Scientist: What surface does this nanobody cover on its target, a DUF2093 domain-containing protein from Alphaproteobacteria?

Colleague: It covers an acidic loop, strands bearing hydrophobic and aromatic side chains, and neighbouring helices. All the structures and binding effects we discuss are computed, not measured.

Scientist: The target sequence is: MSDFSFDKEFQGEAILEYGDSDFIILKAGAFVRCAVTNDPIQLDQLRYWNVDEQEAYKDVLVAKQRWIELNSEPGK

The starting binder is: QWQLVESGGGLVQAGGSLRLSCTASGFTFPPNIMGWYRQTAGNEREWVAFITRGGRPSYADSVKGRFTISRDNAKNTVYLQMNSLKPEDTAVYYCAAWIIRRLPFFGEASLYWGQGTPVTVSS

Predicted structure:
Amino acid sequence: MSDFSFDKEFQGEAILEYGDSDFIILKAGAFVRCAVTNDPIQLDQLRYWNVDEQEAYKDVLVAKQRWIELNSEPGK
Amino acid sequence: QWQLVESGGGLVQAGGSLRLSCTASGFTFPPNIMGWYRQTAGNEREWVAFITRGGRPSYADSVKGRFTISRDNAKNTVYLQMNSLKPEDTAVYYCAAWIIRRLPFFGEASLYWGQGTPVTVSS
Repeated sequence: MSDFSFDKEFQGEAILEYGDSDFIILKAGAFVRCAVTNDPIQLDQLRYWNVDEQEAYKDVLVAKQRWIELNSEPGK
Repeated sequence: QWQLVESGGGLVQAGGSLRLSCTASGFTFPPNIMGWYRQTAGNEREWVAFITRGGRPSYADSVKGRFTISRDNAKNTVYLQMNSLKPEDTAVYYCAAWIIRRLPFFGEASLYWGQGTPVTVSS
């Protein structure tokens, strides 16, 4: 009769602090999400991030595109 | 060429201890992050513990308080002291090393794996 499904709402996603030469895992979990596509990125597949924004990216093209967006002059 | 050479795995009774080692070679600089994953049959590898070049450790919740990671940067060696071992700690333990480069606008990581060292904890 007991239902184990309730706990899935509280796990899975890690919280990382990204640095120029490392990252620190602040909260344990299996994945982070791409800041642009919201796709899950398993920690062993994590390749690209922006330190200033504290964002992870699923691939280099997304990372480049995001950087271009962040460094474009916003509308007045 | 990059090499990760692991040692210290084996059989142990529940409540016992083991110490794993992993030596990295072929690097110009110490790897940015070193640590351990583990894998049981039929499951994906799960993160266990990581340590930065500066010595800051991170632990999975399931091992916190029981496992201690440390590294000797002069030897490019990472250690995992595993105390109070439980049958659910039974797995193949893989050394992992991250090489991180700064590209012009973001960081990029490369991940390298050791061969795996089996750990069995009997009840």

Numbering runs sequentially along each chain, without an antibody scheme. The first trial is E108->D + A109->M in the binder's CDR3. E108 rests against target Y48, while A109 touches target W49 and pairs backbones with R47. Does this make a better or a worse binder?

Colleague: A far worse one is predicted, with no reliable bound arrangement. Methionine may crowd the backbone pairing, though the shorter acid could also contribute.

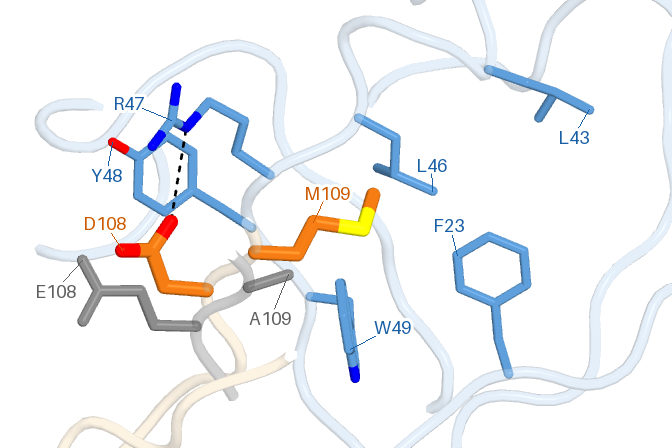
Binder changes E108->D + A109->M near target R47, Y48 and W49, with old side chains gray, new ones orange and target residues blue. Throughout, dashed lines are the polar contacts of just the one model drawn; the discussion ignores those that don't recur across predictions.

Scientist: In CDR2, R56 touches target I24; in CDR3, G107 pairs backbones with target W49. Does the binder bind better with R56->I + G107->Q?

Colleague: Yes, far better in the prediction, and both changes carry forward. I56 still touches target I24. Q107 keeps the pairing, lies against target D20, W49 and V51, and hydrogen-bonds to V51's backbone. Glutamine plausibly fills space that glycine leaves empty, but neither change is tested alone.

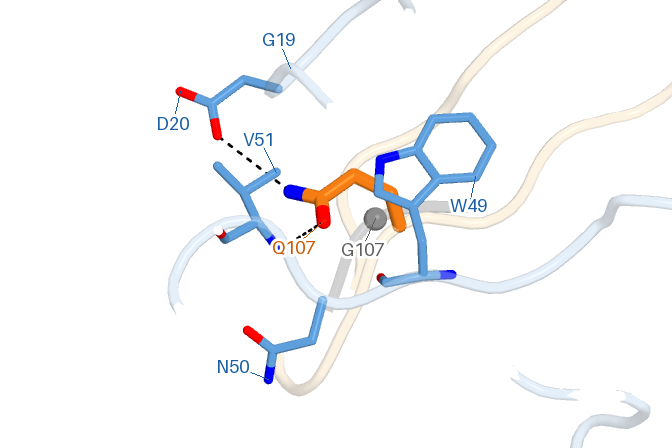
Binder change G107->Q beside target D20, W49 and V51.

Scientist: Next is R102->N + F106->W + Q107->I + A109->E, all in CDR3. R102 grazes target D20, F106 sits against target Y48, V60, A63 and K64, and the other two make those backbone pairings. Does this outperform the best design so far?

Colleague: No, it is predicted to underperform badly, without a dependable placement. Bulkier or branched side chains might disturb the pairing, but the changes cannot be separated.

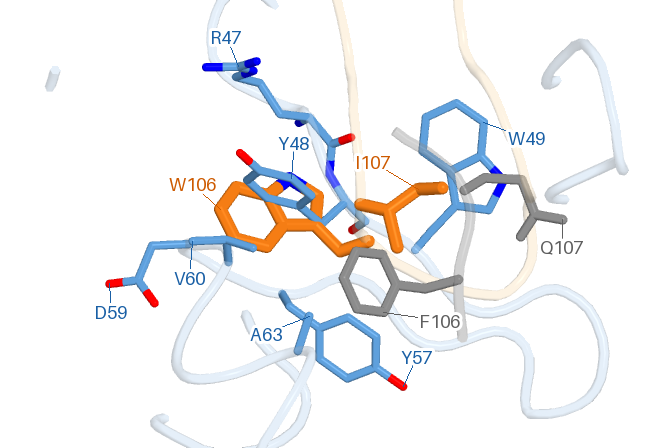
Binder changes Q107->I + F106->W laid onto the earlier design's pose, near target Y48, W49 and V60.

Scientist: CDR3's I100 nestles against target S21, D22 and W49. With I100->L, would the binder hold on more firmly?

Colleague: No, less firmly, as modelled. Leucine reaches the same residues, but binder Q107 loses its hydrogen bond to target V51. Isoleucine's branching may support the loop's shape better.

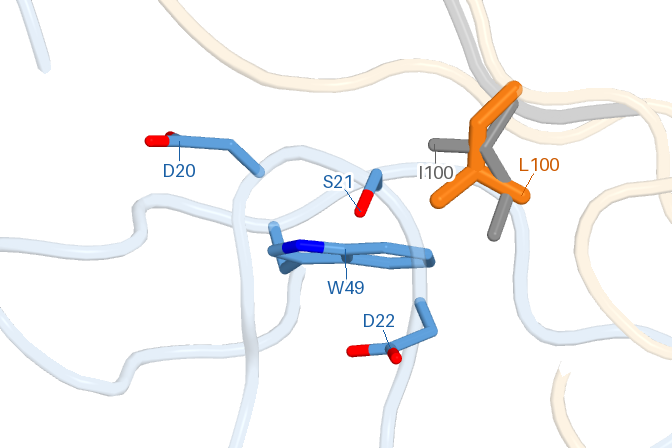
Binder change I100->L among target S21, D22 and W49.

Scientist: Take F50->L + S58->F + W98->V + E108->L. In CDR2, F50 covers target F23 and I25, and S58 hydrogen-bonds to I25's backbone. In CDR3, W98 meets target F23 and L46, while E108 touches target Y48 and now forms a salt bridge with R47. Harmful or helpful?

Colleague: Very harmful, apparently, and no convincing complex is predicted. Shrinking the aromatics probably uncovers target F23, while the other substitutions remove polar bonding groups.

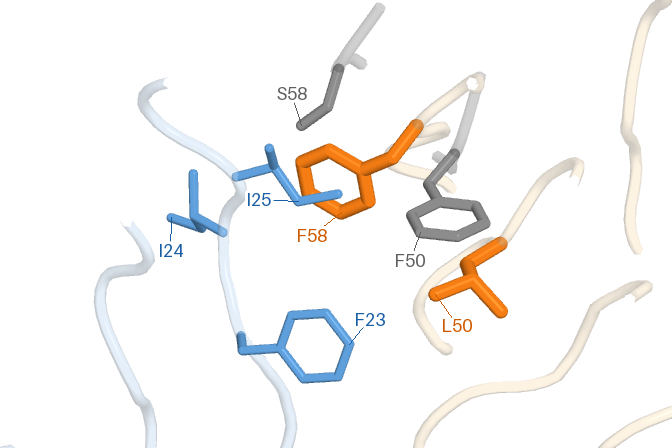
Binder changes S58->F + F50->L beside target F23, I24 and I25.

Scientist: Back at binder I100, against target S21, D22 and W49, does I100->Q make a better or a worse binder?

Colleague: A much worse one by prediction, with its position on the target unresolved. Together with the leucine result, this suggests that the site needs both hydrophobicity and a particular shape.

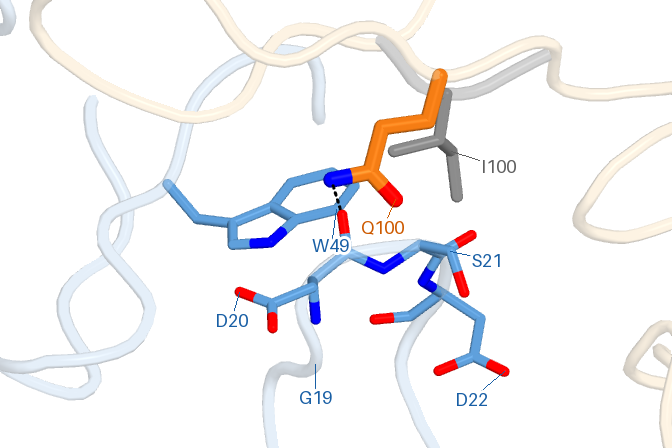
Binder change I100->Q near target S21, D22 and W49.

Scientist: CDR1's I33 touches target D22 and F23, and S58 bonds to target I25. In CDR3, F105 leans on target W67 and L111 on target D44. Is binding better with I33->M + S58->F + F105->L + L111->R?

Colleague: No, predicted binding is far worse. Each position keeps its neighbours, and R111 adds a hydrogen bond to target D44's backbone. However, F58 loses serine's hydrogen bond and touches target I24, which binder I56 leaves. Binder W98 also loses target F23. Those losses may outweigh the gains.

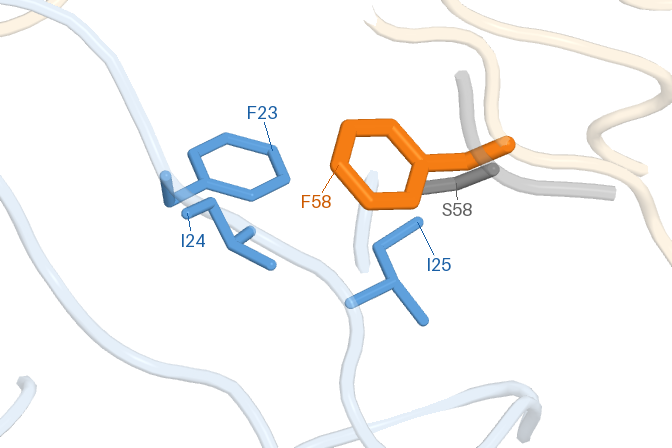
Binder change S58->F alongside target F23, I24 and I25.

Scientist: Consider I33->V + F50->S + Y59->L + E108->I. I33 and F50 both touch target F23, CDR2's Y59 brushes target A28, and E108 pairs with target R47. Does this beat the best design so far?

Colleague: No, it is predicted to fall short. V33 keeps its contacts and L59 stays marginal, but S50 leaves target F23 and scarcely reaches I25. I108 cannot form the salt bridge, and binder W47 loses a hydrogen bond to target G29. Lost hydrophobic cover and lost polar bonds could both matter.

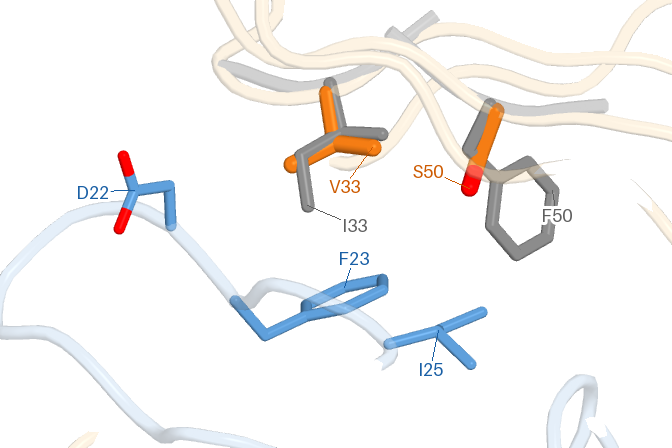
Binder changes I33->V + F50->S near target D22, F23 and I25.

Scientist: Now I100->Q + F105->Y + Q107->N + L111->N. I100 and Q107 adjoin target W49, F105 meets target W67, and L111 meets target D44. Would the binder hold more firmly?

Colleague: No, far less firmly, according to a prediction that settles on no clear complex. I100->Q does similar damage alone, so we learn little about its companions.

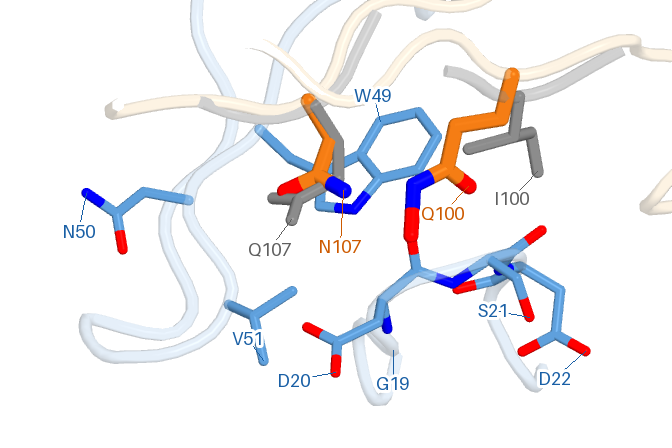
Binder changes Q107->N + I100->Q around target D20, W49 and V51.

Scientist: Binder Y59 only skims target A28. Is Y59->V harmful or helpful?

Colleague: Neither, apparently: predicted binding is comparable, and tyrosine stays. Valine makes no lasting target contact, which suggests this position contributes little.

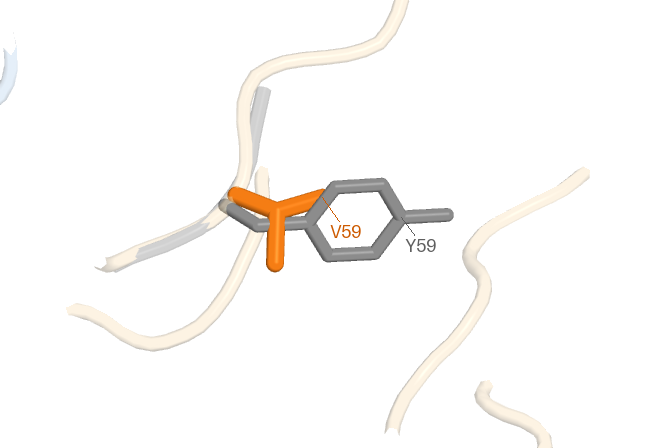
Binder change Y59->V, with no target residue near enough to draw.

Scientist: Binder I56 touches target I24, and F106 lies against target Y48, V60, A63 and K64. Does I56->M + F106->K give a better or a worse binder?

Colleague: A far worse one, as computed. M56 retains its contact, but K106 keeps only target Y48. A positive charge probably suits this largely hydrophobic patch poorly, especially beside target K64, although the change is not isolated.

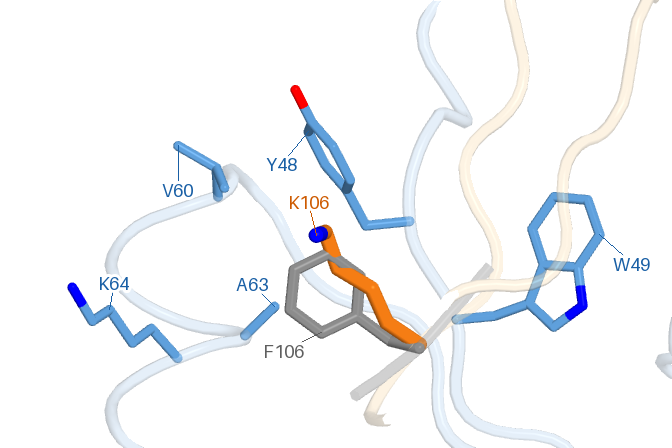
Binder change F106->K near target Y48, V60, A63 and K64.

Scientist: CDR1's N32 touches target S21 and hydrogen-bonds to its backbone. Does the binder bind better with N32->L?

Colleague: No, the prediction is far worse and offers no trustworthy placement. Leucine is similar in size but lacks the amide, so that hydrogen bond is probably an important anchor.

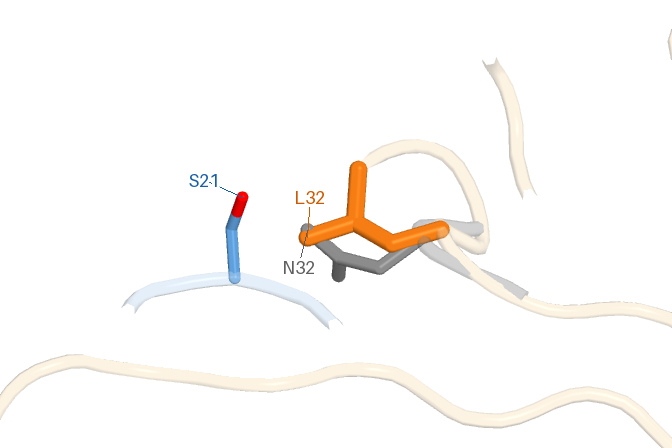
Binder change N32->L next to target S21.

Scientist: F106->G removes the binder's ring from target Y48, V60, A63 and K64. Does that variant outperform the best design so far?

Colleague: Yes, it is predicted to, and the change is kept. G106 hardly reaches target W49, and binder Q107 loses its bond to target V51. But binder F105 gains target V60 and A63, and binder P104's backbone hydrogen-bonds to target W67. Removing the ring seems to let the loop resettle, with the neighbouring phenylalanine taking over part of the patch.

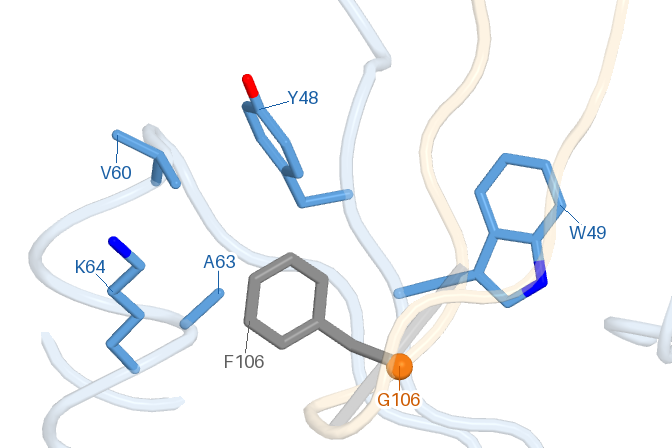
Binder change F106->G beside target Y48, W49, V60 and A63.

Scientist: Binder L111 rests on target D44. Would L111->A give a firmer hold?

Colleague: No, a weaker hold is expected. Alanine has no stable target contact, and binder W98 loses target F23. Leucine's bulk may both cover the target and brace that tryptophan.

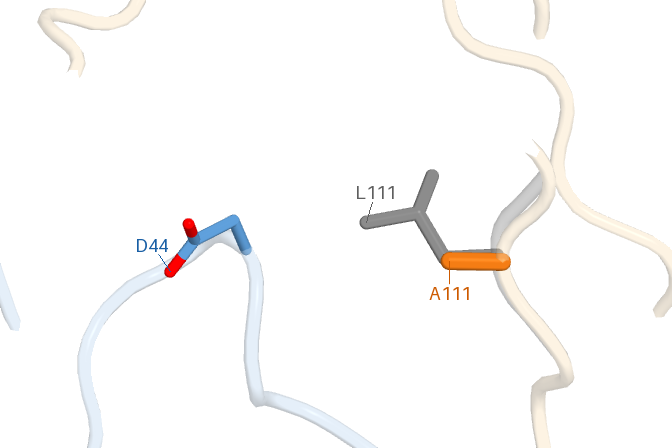
Binder change L111->A near target D44.

Scientist: Next comes I56->R + P57->I + L103->G + G106->A. I56 touches target I24 and G106 grazes target W49, while CDR2's P57 and CDR3's L103 have no regular partners. Harmful or helpful?

Colleague: Helpful, the prediction suggests, and all four carry forward. R56 keeps target I24 and forms a salt bridge with E17, while A106 meets target Y57. I57 and G103 remain out of contact. Binder Q107 gains a bond to target D20's backbone, though binder Y37 and P104 lose hydrogen bonds and F105 leaves target V60. The charge pair and the small methyl group may help, but neither can take sole credit.

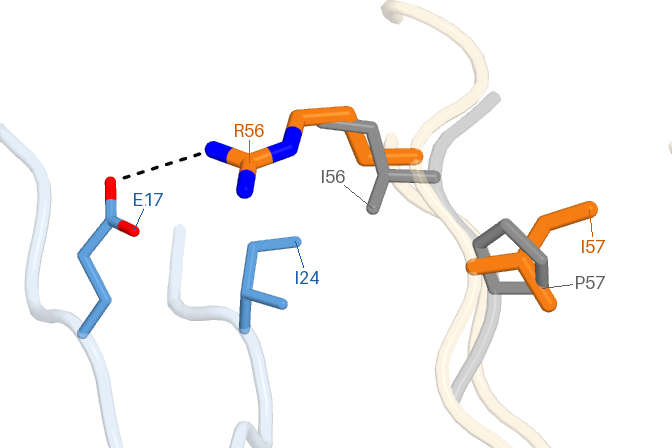
Binder changes I56->R + P57->I near target E17 and I24.

Scientist: With R56 paired to target E17, and Q107 bonded to target D20 and W49, does R56->M + Q107->W make the binder better or worse?

Colleague: Worse, as modelled. M56 keeps target I24 but loses the salt bridge. W107 touches target D20, S21 and W49 and preserves the backbone pairing, yet loses the bond to D20. Extra bulk apparently fails to replace those polar interactions.

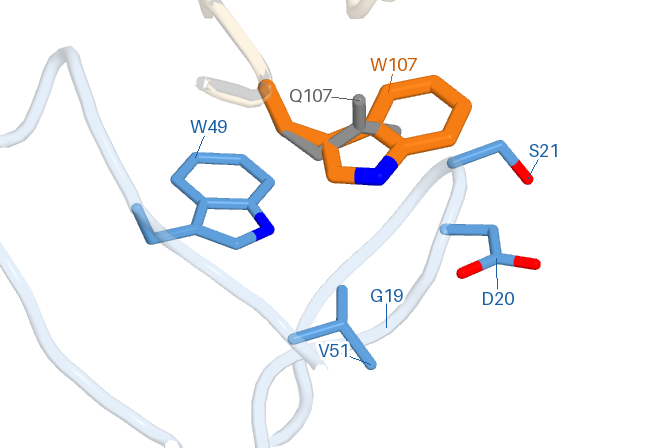
Binder change Q107->W among target D20, S21 and W49.

Scientist: In CDR3, P104 lightly touches target W67, and A106 sits on target Y57. Is binding better with P104->D + A106->F?

Colleague: No, far worse in the prediction. D104 finds no consistent partner. F106 reclaims target Y48, V60, A63 and K64, while binder F105 loses the latter two, and binder Q107 shifts its hydrogen bond from target D20 to V51. The rings probably compete for one patch, though losing proline's rigidity could also hurt.

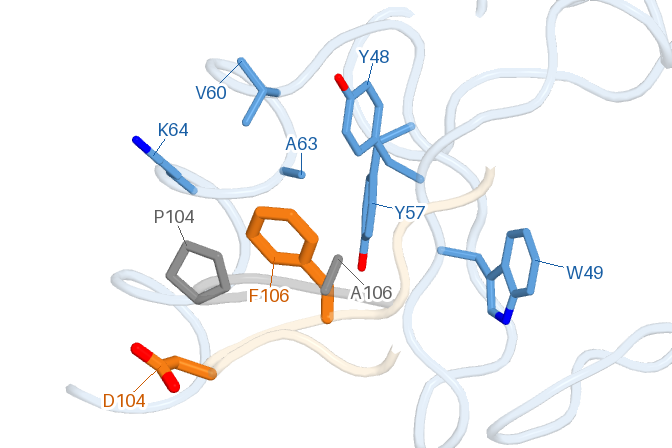
Binder changes A106->F + P104->D near target Y48, Y57, A63 and K64.

Scientist: Consider T52->F + S58->F + R102->V + A109->F. CDR2's T52 touches target D22, S58 bonds to target I25, R102 now brushes target W67, and A109 fits against target R47 and W49. Does this outperform the best design so far?

Colleague: No, it is predicted to do much worse, with no credible bound structure. Large rings replacing small interface residues likely cause crowding, but there are no reliable contacts to show where.

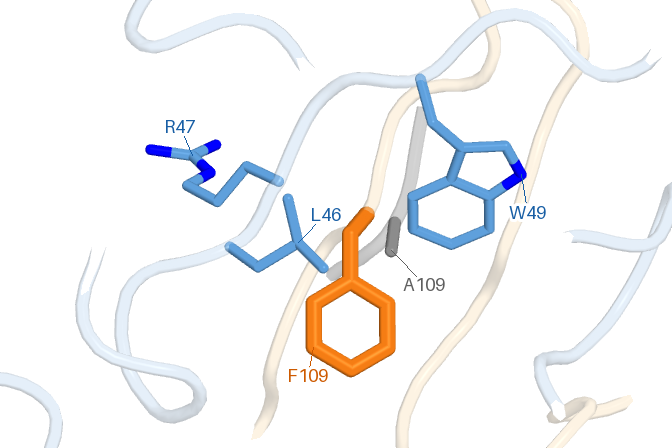
Binder change A109->F beside target L46, R47 and W49.

Scientist: Which design comes out best overall?

Colleague: The one carrying P57->I + L103->G + F106->A + G107->Q relative to the start, with position 56 back to arginine. It is predicted to bind far better than the starting binder, and its interface is modelled with confidence.

Its sequence is: QWQLVESGGGLVQAGGSLRLSCTASGFTFPPNIMGWYRQTAGNEREWVAFITRGGRISYADSVKGRFTISRDNAKNTVYLQMNSLKPEDTAVYYCAAWIIRRGPFAQEASLYWGQGTPVTVSS

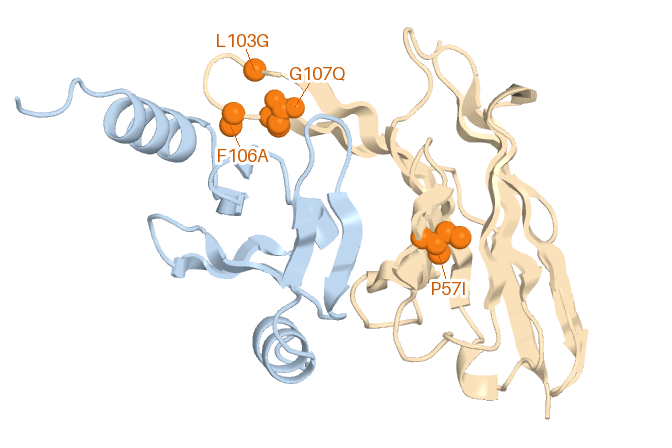
The whole final complex, with the target pale blue, the binder pale orange and side chains that differ from the start as orange spheres.

Scientist: So what does this target want from a binder?

Colleague: The predictions favor hydrophobic cover over target F23 and I25, supplied by binder I33, W47, F50 and W98. Around it, they favor compact polar side chains that bond to exposed backbone: binder N32 to target S21 and, less directly tested, binder S58 to target I25. Arginine at binder position 56 can reach target E17, though isoleucine also appears in an improved design.

In CDR3, they favor isoleucine at 100 against target W49, leucine at 111 against target D44, and backbone pairing from binder Q107 and A109 to target W49 and R47, with binder E108 lying on target Y48. A small residue at binder 106 appears to leave room for F105 on the target helix bearing A63, K64 and W67.

They argue against a bulky or positively charged side chain at binder 106, a polar one at 100, a hydrophobic one at 32, and trimming 111. Enlarging 58 or 109, or shrinking the aromatics at 50 and 98, also looks unfavorable, though that evidence comes only from combined changes.